# Editing a minibinder against a Parcubacteria ligase

Our target is UDP-N-acetylmuramoyl-L-alanyl-D-glutamate-2,6-diaminopimelate ligase from the Parcubacteria group, or possibly one domain of it.

Target sequence: MIKIVIVNNFQENRINQLIQRVFSKNFPTEILVTHINNLKNVILGNNNLYVIYNSDDDSINKIIKEIDCQKIDFGFNDEADFKVSDANITNDAINFKLNFKGNSVPIWLKNDSHTNNADEIYNFLSIICAGNLLGLNIIEISESLNG

Starting minibinder: MILDVPDEGGRLRLELEDGVYYFRFSKNPDAPDLLDEDVDYEGRSRDVEEARERLLKIVELFEPSSQRKARAIVEFFLKQ

Co-folded model of the target and the binder:
């Protein structure tokens, strides 16, 4: 049964790769990624799942408020439930601090796509937020992301 | 620190080194390294308010649906 839905309009393939990497053994059917236009069909009136989204993205942010669901957001903005600070991207590594519920956790991740694109931070945030909501600690999620 | 902020109409690279805010923008969204021939707008400043003014003007070149994200990343960059 689906418990977590990640909404992303442009990075679905990359996020799905990360979902498989981190969750395929322990949560093979609990997490999926979808475009905002498909979200209502995925929810199917299920009140027990969480929708995770990038609140810096207006194409999602404007629509998601009209959909009846439990919501957790992430981003660089000060109001995000999972907030990034102190981010740095190099060819080999992506590191940042993750702030949530008054905690600040340093994250170090391999940059296996070798990108400077900030979207990769958002991609990793999607996975970390999903895993934490499923009860995994940040170290477990980070180790699985690094493979 | 290096951050790339992509958009359908271009790409913005933000770099902070030794207290200097560097930024380069290209209208070519596929400019992987923002080589000089691809750069349409660039600058550097140690003055955060000068950098903010210039970067927010660049954000206005982004697609409307991308401007919130670009602004959030720019403001984050300027707080470093």
């Amino acid at each position: 049964m689906i418990k977590i839905v990640i909404v992303n309009n442009f990075q679905e393939n990359r996020i799905n790769q990360l979902i498989q990497r981190v969750f395929s053994k322990n949560f093979p059917t609990e997490i999926l990624v979808t475009h905002i236009n498909n979200l209502k069909n995925v929810i199917l009136g299920n009140n027990n799942l969480y929708v995770i989204y990038n609140s810096d993205d207006d194409s999602i942010n404007k629509i998601i408020k009209e959909i009846d669901c439990q919501k957790i957001d992430f981003g660089f903005n000060d109001e995000a439930d999972f907030k990034v600070s102190d981010a740095n991207i190099t060819n080999d590594a992506i590191n940042f601090k993750l702030n949530f519920k008054g905690n600040s956790v340093p994250i170090w991740l391999k940059n296996d796509s070798h990108t400077n694109n900030a979207d990769e931070i958002y991609n990793f945030l999607s996975i970390i937020c999903a895993g934490n909501l499923l009860g995994l600690n940040i170290i477990e999620i980070s180790e699985s992301l690094n493979g | 620190m290096i951050l790339d902020v992509p958009d359908e109409g271009g790409r913005l690279r933000l770099e902070l080194e030794d207290g200097v805010y560097y930024f380069r923008f290209s209208k070519n969204p596929d400019a992987p390294d923002l080589l000089d021939e691809d750069v349409d707008y660039e600058g550097r400043s140690r003055d955060v308010e000068e950098a903010r003014e210039r970067l927010l003007k660049i954000v206005e070149l982004f697609e409307p649906s991308s401007q919130r994200k670009a602004r959030a990343i720019v403001e984050f960059f300027l707080k470093q």

Every structure and binding effect we discuss is computed, and none has been measured.

## Phe76Ile

We begin in the binder's second helix with Phe76Ile. The binder's Phe76 rests against the target's own Phe76, along with Ser85, Asp86 and Ala87.

This candidate is predicted to bind worse than the starting design, our template. It cannot be placed reliably on the target. Perhaps isoleucine gives up the ring's broad contact without offering anything to the polar groups nearby.

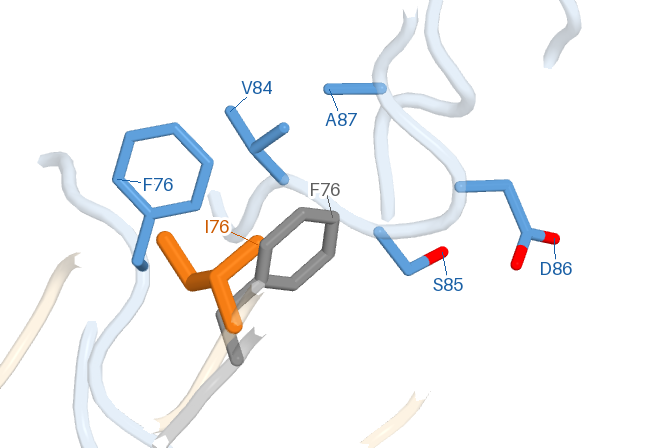
Phe76Ile overlaid on the template's pose near target Phe76, Ser85, Asp86 and Ala87, with the old side chain gray, the new one orange and target residues blue. Only one of the repeated predictions is pictured each time, with dashes for its possible hydrogen bonds; a bond that most other predictions lack is treated as absent in the text.

## Phe76Tyr

Phe76Tyr keeps the ring that meets target Phe76 and Ser85 through Ala87, and adds a hydroxyl at its tip.

Predicted affinity decreases, and the binding geometry becomes uncertain. The longer side chain may be hard to fit against this stretch of the target.

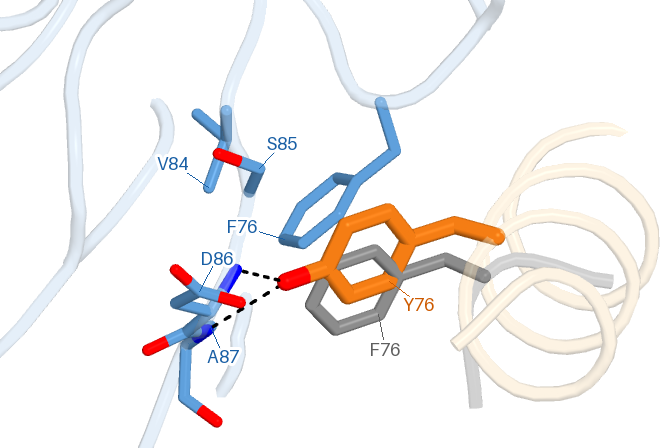
Phe76Tyr beside target Phe76, Ser85, Asp86 and Ala87.

## Ile73Phe

One helical turn back, the binder's Ile73 touches target Phe76 and Tyr122. Ile73Phe offers these aromatic residues another ring.

The edit is expected to reduce affinity. With no dependable model of the complex, we can only suggest that the space suits isoleucine's shape better than a wide, rigid ring.

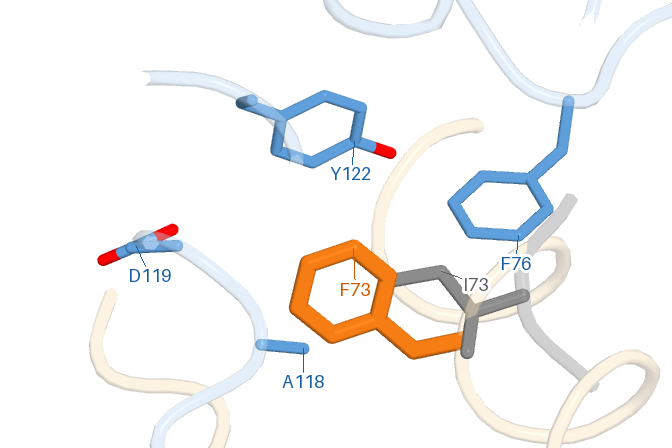
Ile73Phe with target Phe76, Ala118, Asp119 and Tyr122.

## Arg68Glu

Now consider a charge reversal, Arg68Glu. On the same helix, Arg68 hydrogen-bonds to the backbone of target Ser55, lies against Asp56 and Asp58, and forms a salt bridge with Asp58.

Reversing the charge is predicted to destabilize the complex, and no clear arrangement emerges. Glutamate cannot donate arginine's hydrogen bond, and the target's aspartates probably repel it.

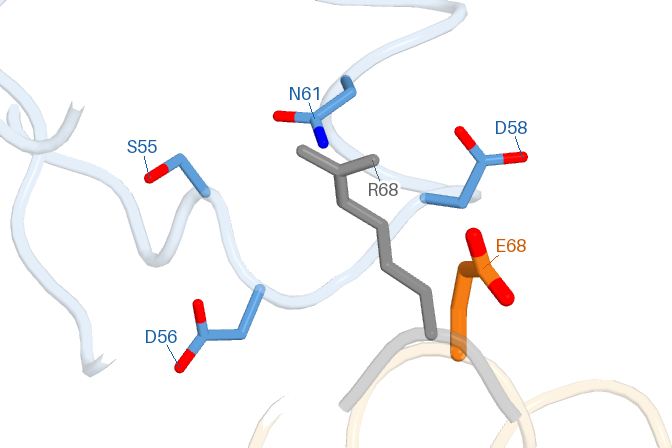
Arg68Glu near target Ser55, Asp56 and Asp58.

## Met1Leu

Over on the binder's first strand, Met1 makes a hydrogen bond through its backbone to target Asn88. The edit is Met1Leu.

Predicted affinity is essentially unchanged, so we keep the template. Leucine leans against Asn88, and the hydrogen bond is no longer seen. One modest contact may simply stand in for another.

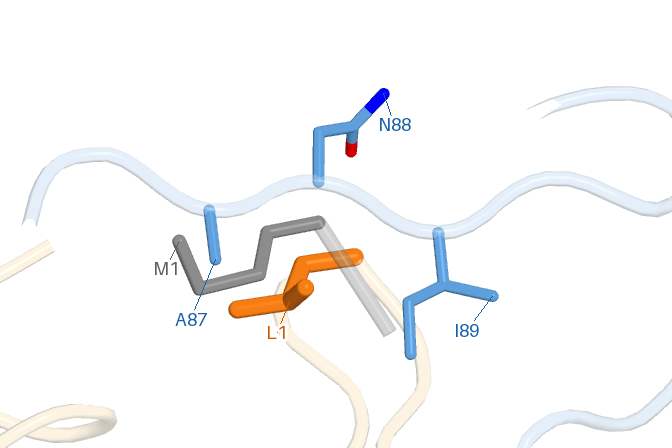
Met1Leu beside target Ala87, Asn88 and Ile89.

## Phe76Asp

With Phe76Asp, a small acidic side chain replaces the binder ring that covers target Phe76, Ser85, Asp86 and Ala87.

This candidate is predicted to bind better and becomes the template. Asp76 still touches target Phe76 and Ser85, and now hydrogen-bonds to the backbone of Asp86 and Ala87. Those bonds apparently outweigh the negative charge of nearby Asp86. A short carboxylate can accept hydrogen bonds from backbone amides, which may explain its advantage over phenylalanine, isoleucine and tyrosine.

Other contacts shift too. Binder Met1 settles against target Asn88, and Leu3 reaches Ala118. Binder Ala72 leaves target Asp56, while Lys79 loses its salt bridge to target Asp78 and sits near the like-charged Lys83.

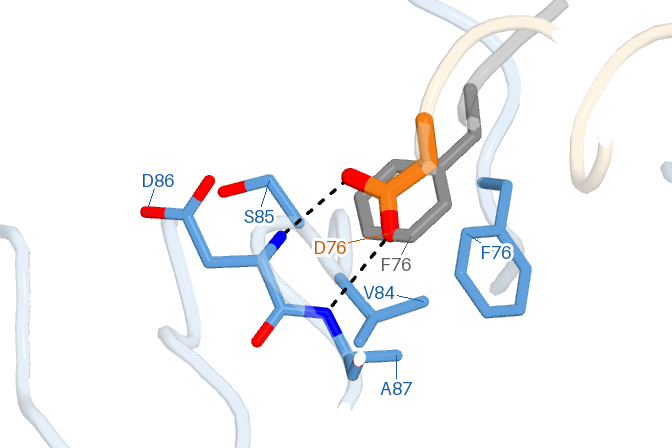
Phe76Asp with target Phe76, Ser85, Asp86 and Ala87.

## Ile2Leu

Ile2Leu just moves a methyl group. In the template, Ile2 sits on the binder's first strand, against target Asn116.

Predicted affinity decreases sharply, and the binder's placement is in doubt. That single contact hardly explains so large an effect. One possibility is that isoleucine, branched close to the backbone, helps hold the strand extended.

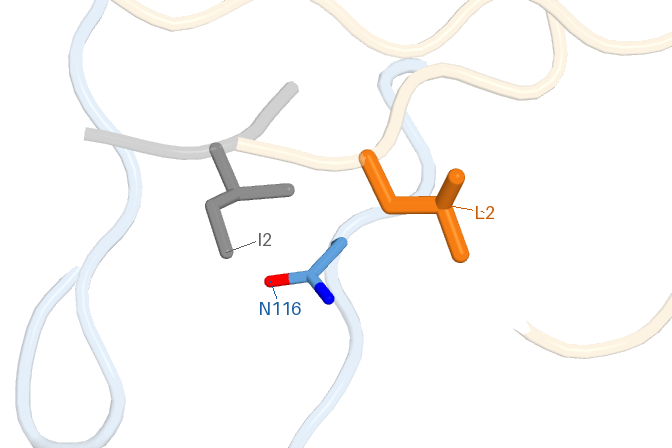
Ile2Leu overlaid on the template's pose beside target Asn116.

## Leu3Phe

Its neighbor, binder Leu3, nestles against target Ile89 and Ala118. Leu3Phe keeps the position hydrophobic and enlarges it.

The candidate is predicted to bind much worse, with no trustworthy pose. The ring may crowd this small nonpolar patch and push the strand away.

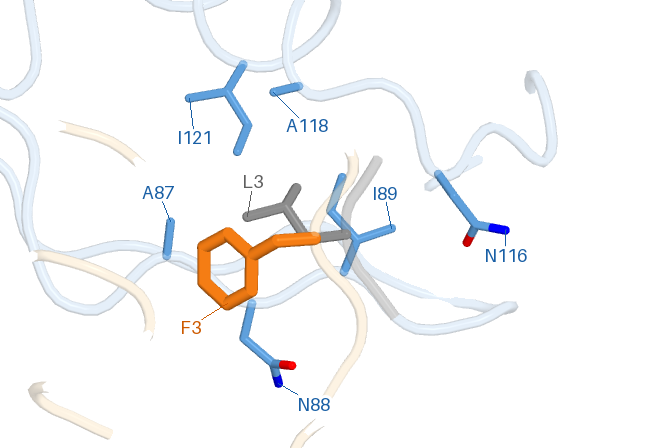
Leu3Phe overlaid on the template's pose among target Ile89, Asn116, Ala118 and Ile121.

## Asp4Tyr

Further along the strand comes Asp4Tyr. Binder Asp4 touches target Asn116 and forms backbone-to-backbone hydrogen bonds with Asn116 and Ala118.

We expect this edit to reduce affinity greatly, and the modelled complex is unreliable. Tyrosine has the same backbone groups, so its bulk may be keeping the two chains from pairing. Even a backbone contact can depend on the side chain attached.

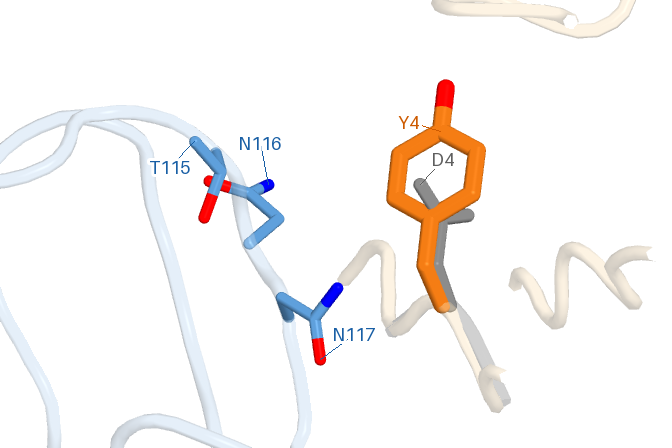
Asp4Tyr near target Thr115, Asn116 and Asn117.

## Arg68Leu

Back on the helix, Arg68Leu introduces a nonpolar side chain. In the current template, Arg68 bonds to the backbone of target Ser55 and contacts Asp56, Asp58 and Asn77.

The edit is predicted to destabilize the complex severely, leaving its geometry unresolved. Leucine has neither a charge nor a hydrogen-bond donor in its side chain, and probably makes a poor partner for this acidic surface.

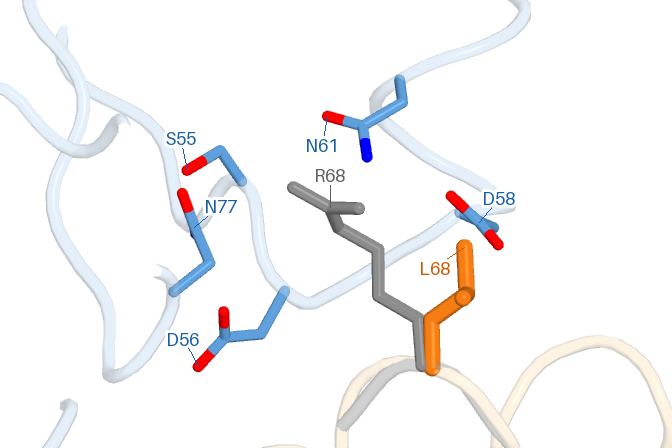
Arg68Leu overlaid on the template's pose near target Ser55, Asp56, Asp58 and Asn77.

## Arg68Lys

What about a different positive residue? Arg68Lys keeps the charge that faces target Asp56 and Asp58, but changes the group that reaches Ser55 and Asn77.

Predicted affinity falls steeply, and we get no convincing pose. Charge alone seems insufficient. Arginine's longer reach and flat guanidinium group, which donates hydrogen bonds in several directions, may matter as well.

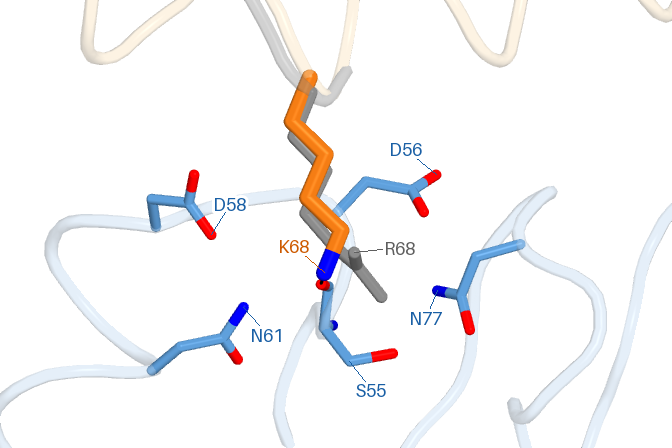
Arg68Lys with target Ser55, Asp56, Asp58 and Asn77.

## Ala72Phe

The binder's Ala72, on the same helical face, touches only target Phe76 in this template. Ala72Phe replaces its methyl with a large aromatic side chain.

This candidate is predicted to bind far worse, and where it would sit is unclear. A rigid ring is plausibly more than the gap between helix and target can hold.

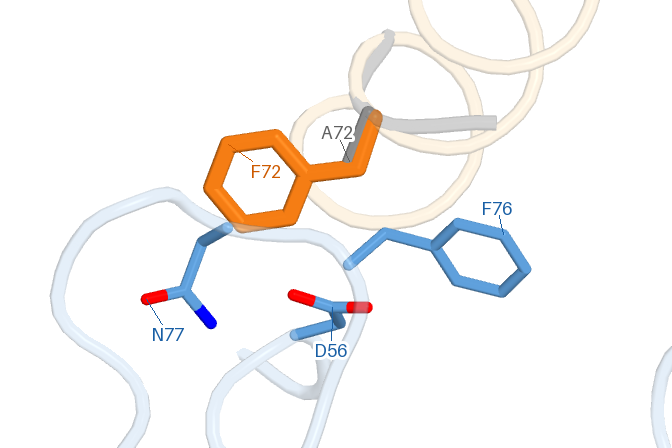
Ala72Phe overlaid on the template's pose near target Asp56, Phe76 and Asn77.

## Ile2Glu

Ile2Glu puts a charged residue on the binder's first strand, where isoleucine contacts target Asn116.

A large decrease in affinity is predicted, without a well-defined complex. Glutamate and leucine differ in polarity, yet both lack isoleucine's branch near the backbone. That points, tentatively, to shape and strand preference.

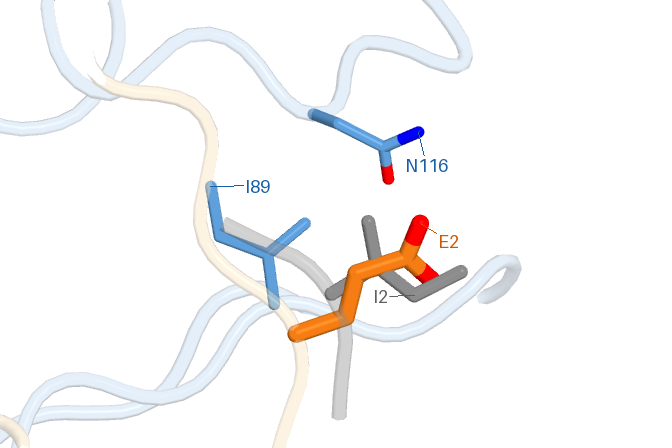
Ile2Glu overlaid on the template's pose near target Ile89 and Asn116.

## Ile73Thr

Ile73Thr retains the branching of the binder residue that meets target Phe76 and Tyr122, while making it smaller and more polar.

The edit is expected to reduce affinity substantially, and the pose is uncertain. Threonine probably covers the rings less well and puts a hydroxyl in nonpolar surroundings. Taken with phenylalanine, this suggests a site for a medium-sized aliphatic group.

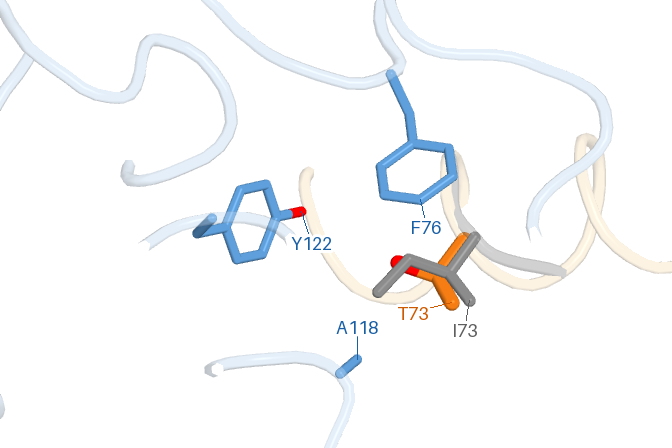
Ile73Thr overlaid on the template's pose with target Phe76, Ala118 and Tyr122.

## Arg68Asn

Arg68Asn offers a neutral hydrogen-bond donor where the binder's arginine meets target Ser55, Asp56, Asp58 and Asn77.

Predicted binding is much worse, again with no reliable placement. Asparagine is uncharged and probably too short. Alongside glutamate, leucine and lysine, it suggests that this site needs arginine's combination of reach, charge and hydrogen bonding.

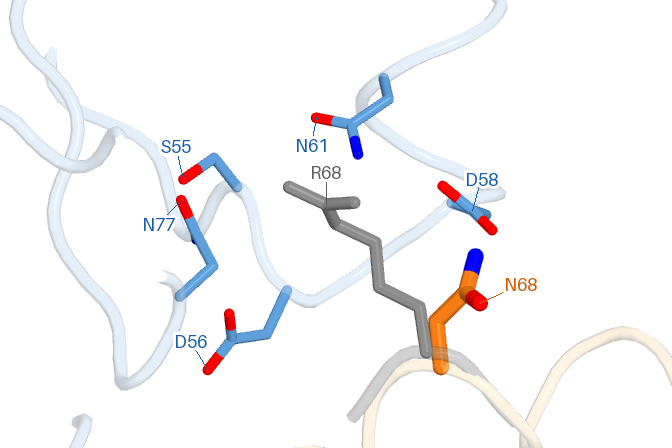
Arg68Asn overlaid on the template's pose near target Ser55, Asp56, Asp58 and Asn77.

## Ala72Leu

With Ala72Leu, we add a branched aliphatic side chain where the binder's alanine touches target Phe76.

Predicted affinity increases, and this candidate is our new template. Leu72 contacts target Asp56 and Asn77 as well as Phe76. It seems to fill room that alanine leaves empty, while being smaller and more adaptable than phenylalanine.

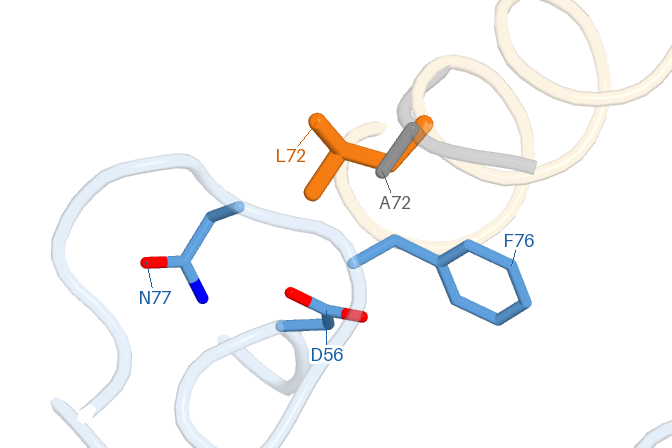
Ala72Leu beside target Asp56, Phe76 and Asn77.

## Lys69Met

Lys69Met removes a charge from the binder's helix. Lys69 lies along target Asp56 and Tyr122, shares a backbone hydrogen bond with Asp56, and forms a salt bridge with Asp119.

The edit is predicted to stabilize the complex, so we carry it forward. Met69 keeps the backbone bond and the contacts with Asp56 and Tyr122, though the salt bridge is gone. Methionine may suit the tyrosine ring better, and it avoids the cost of stripping water from a charged group.

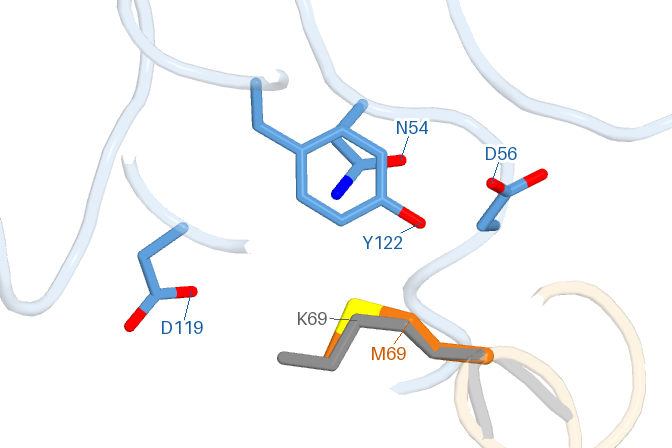
Lys69Met with target Asn54, Asp56, Asp119 and Tyr122.

## Ala31Leu

Ala31Leu lies in a binder loop, where the alanine makes no consistent contact with the target.

This edit is expected to enhance affinity, and it joins the template. Leucine makes no lasting contact either, so the interface does not explain the gain. An indirect effect on the binder's fold is possible.

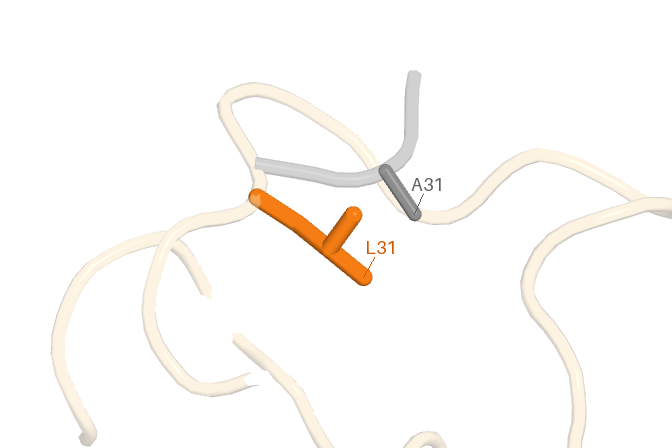
Ala31Leu, with no target residue close enough to be drawn.

## Pro6Leu

Just beyond the binder's first strand, Pro6 now rests against target Ala118 and Asp119. Pro6Leu removes its backbone-constraining ring.

The candidate is predicted to bind worse, and the template stays. Leu6 touches target Asn117 instead, while binder Asp4 loses contact with Asn117 and Met69 with target Asp57. Proline's rigidity may help align both strand and helix with the target.

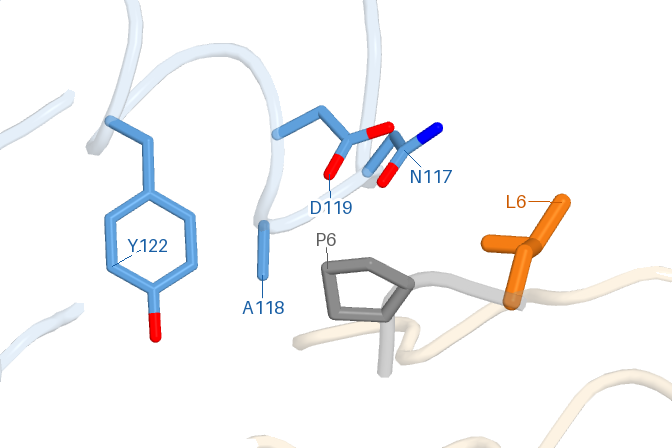
Pro6Leu near target Asn117, Ala118, Asp119 and Tyr122.

## The design we end with

The best design carries Phe76Asp, Ala72Leu, Lys69Met and Ala31Leu. It is predicted to bind far better than the start, and its interface is modelled with confidence.

Final sequence: MILDVPDEGGRLRLELEDGVYYFRFSKNPDLPDLLDEDVDYEGRSRDVEEARERLLKIVELFEPSSQRMARLIVEDFLKQ

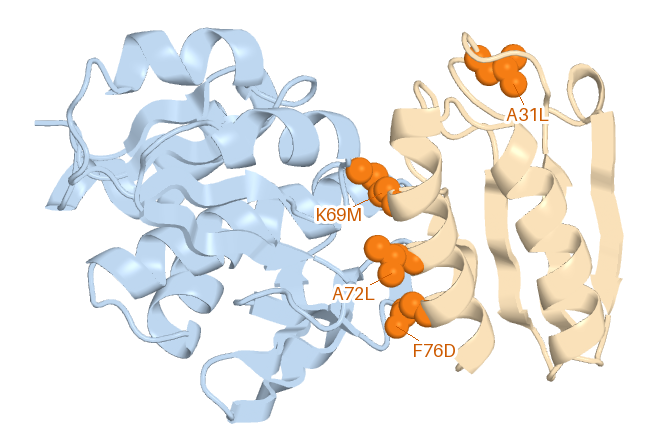
The final complex, with the target pale blue, the binder pale orange and side chains that differ from the start as orange spheres.

## What this target wants

The predictions favor a binder that presents a strand and a helix together. On the strand, Ile2 pairs its backbone with target Ile89, and Asp4 does so with Asn116 and Ala118. Keep the branched isoleucine and the compact aspartate, with Leu3 against target Ile89 and Ala118 and Pro6 steadying the loop. Position 1 accepts methionine or leucine.

On the helix, the predictions favor arginine at 68, for target Ser55 and Asp58, and a short hydrogen-bond acceptor, aspartate, at 76, for the backbone of Asp86 and Ala87. Between them belong medium-sized nonpolar residues: Met69 against target Asp56 and Tyr122, Leu72 against Asp56 and Asn77, and Ile73 against Phe76 and Tyr122. Leu31 is also favored, for reasons the contacts do not reveal.

The models argue against aromatic rings at binder positions 3, 4, 72, 73 and 76, and against a small polar residue at 73. They also warn us that even conservative swaps, leucine for Ile2 or lysine for Arg68, can carry a large predicted cost.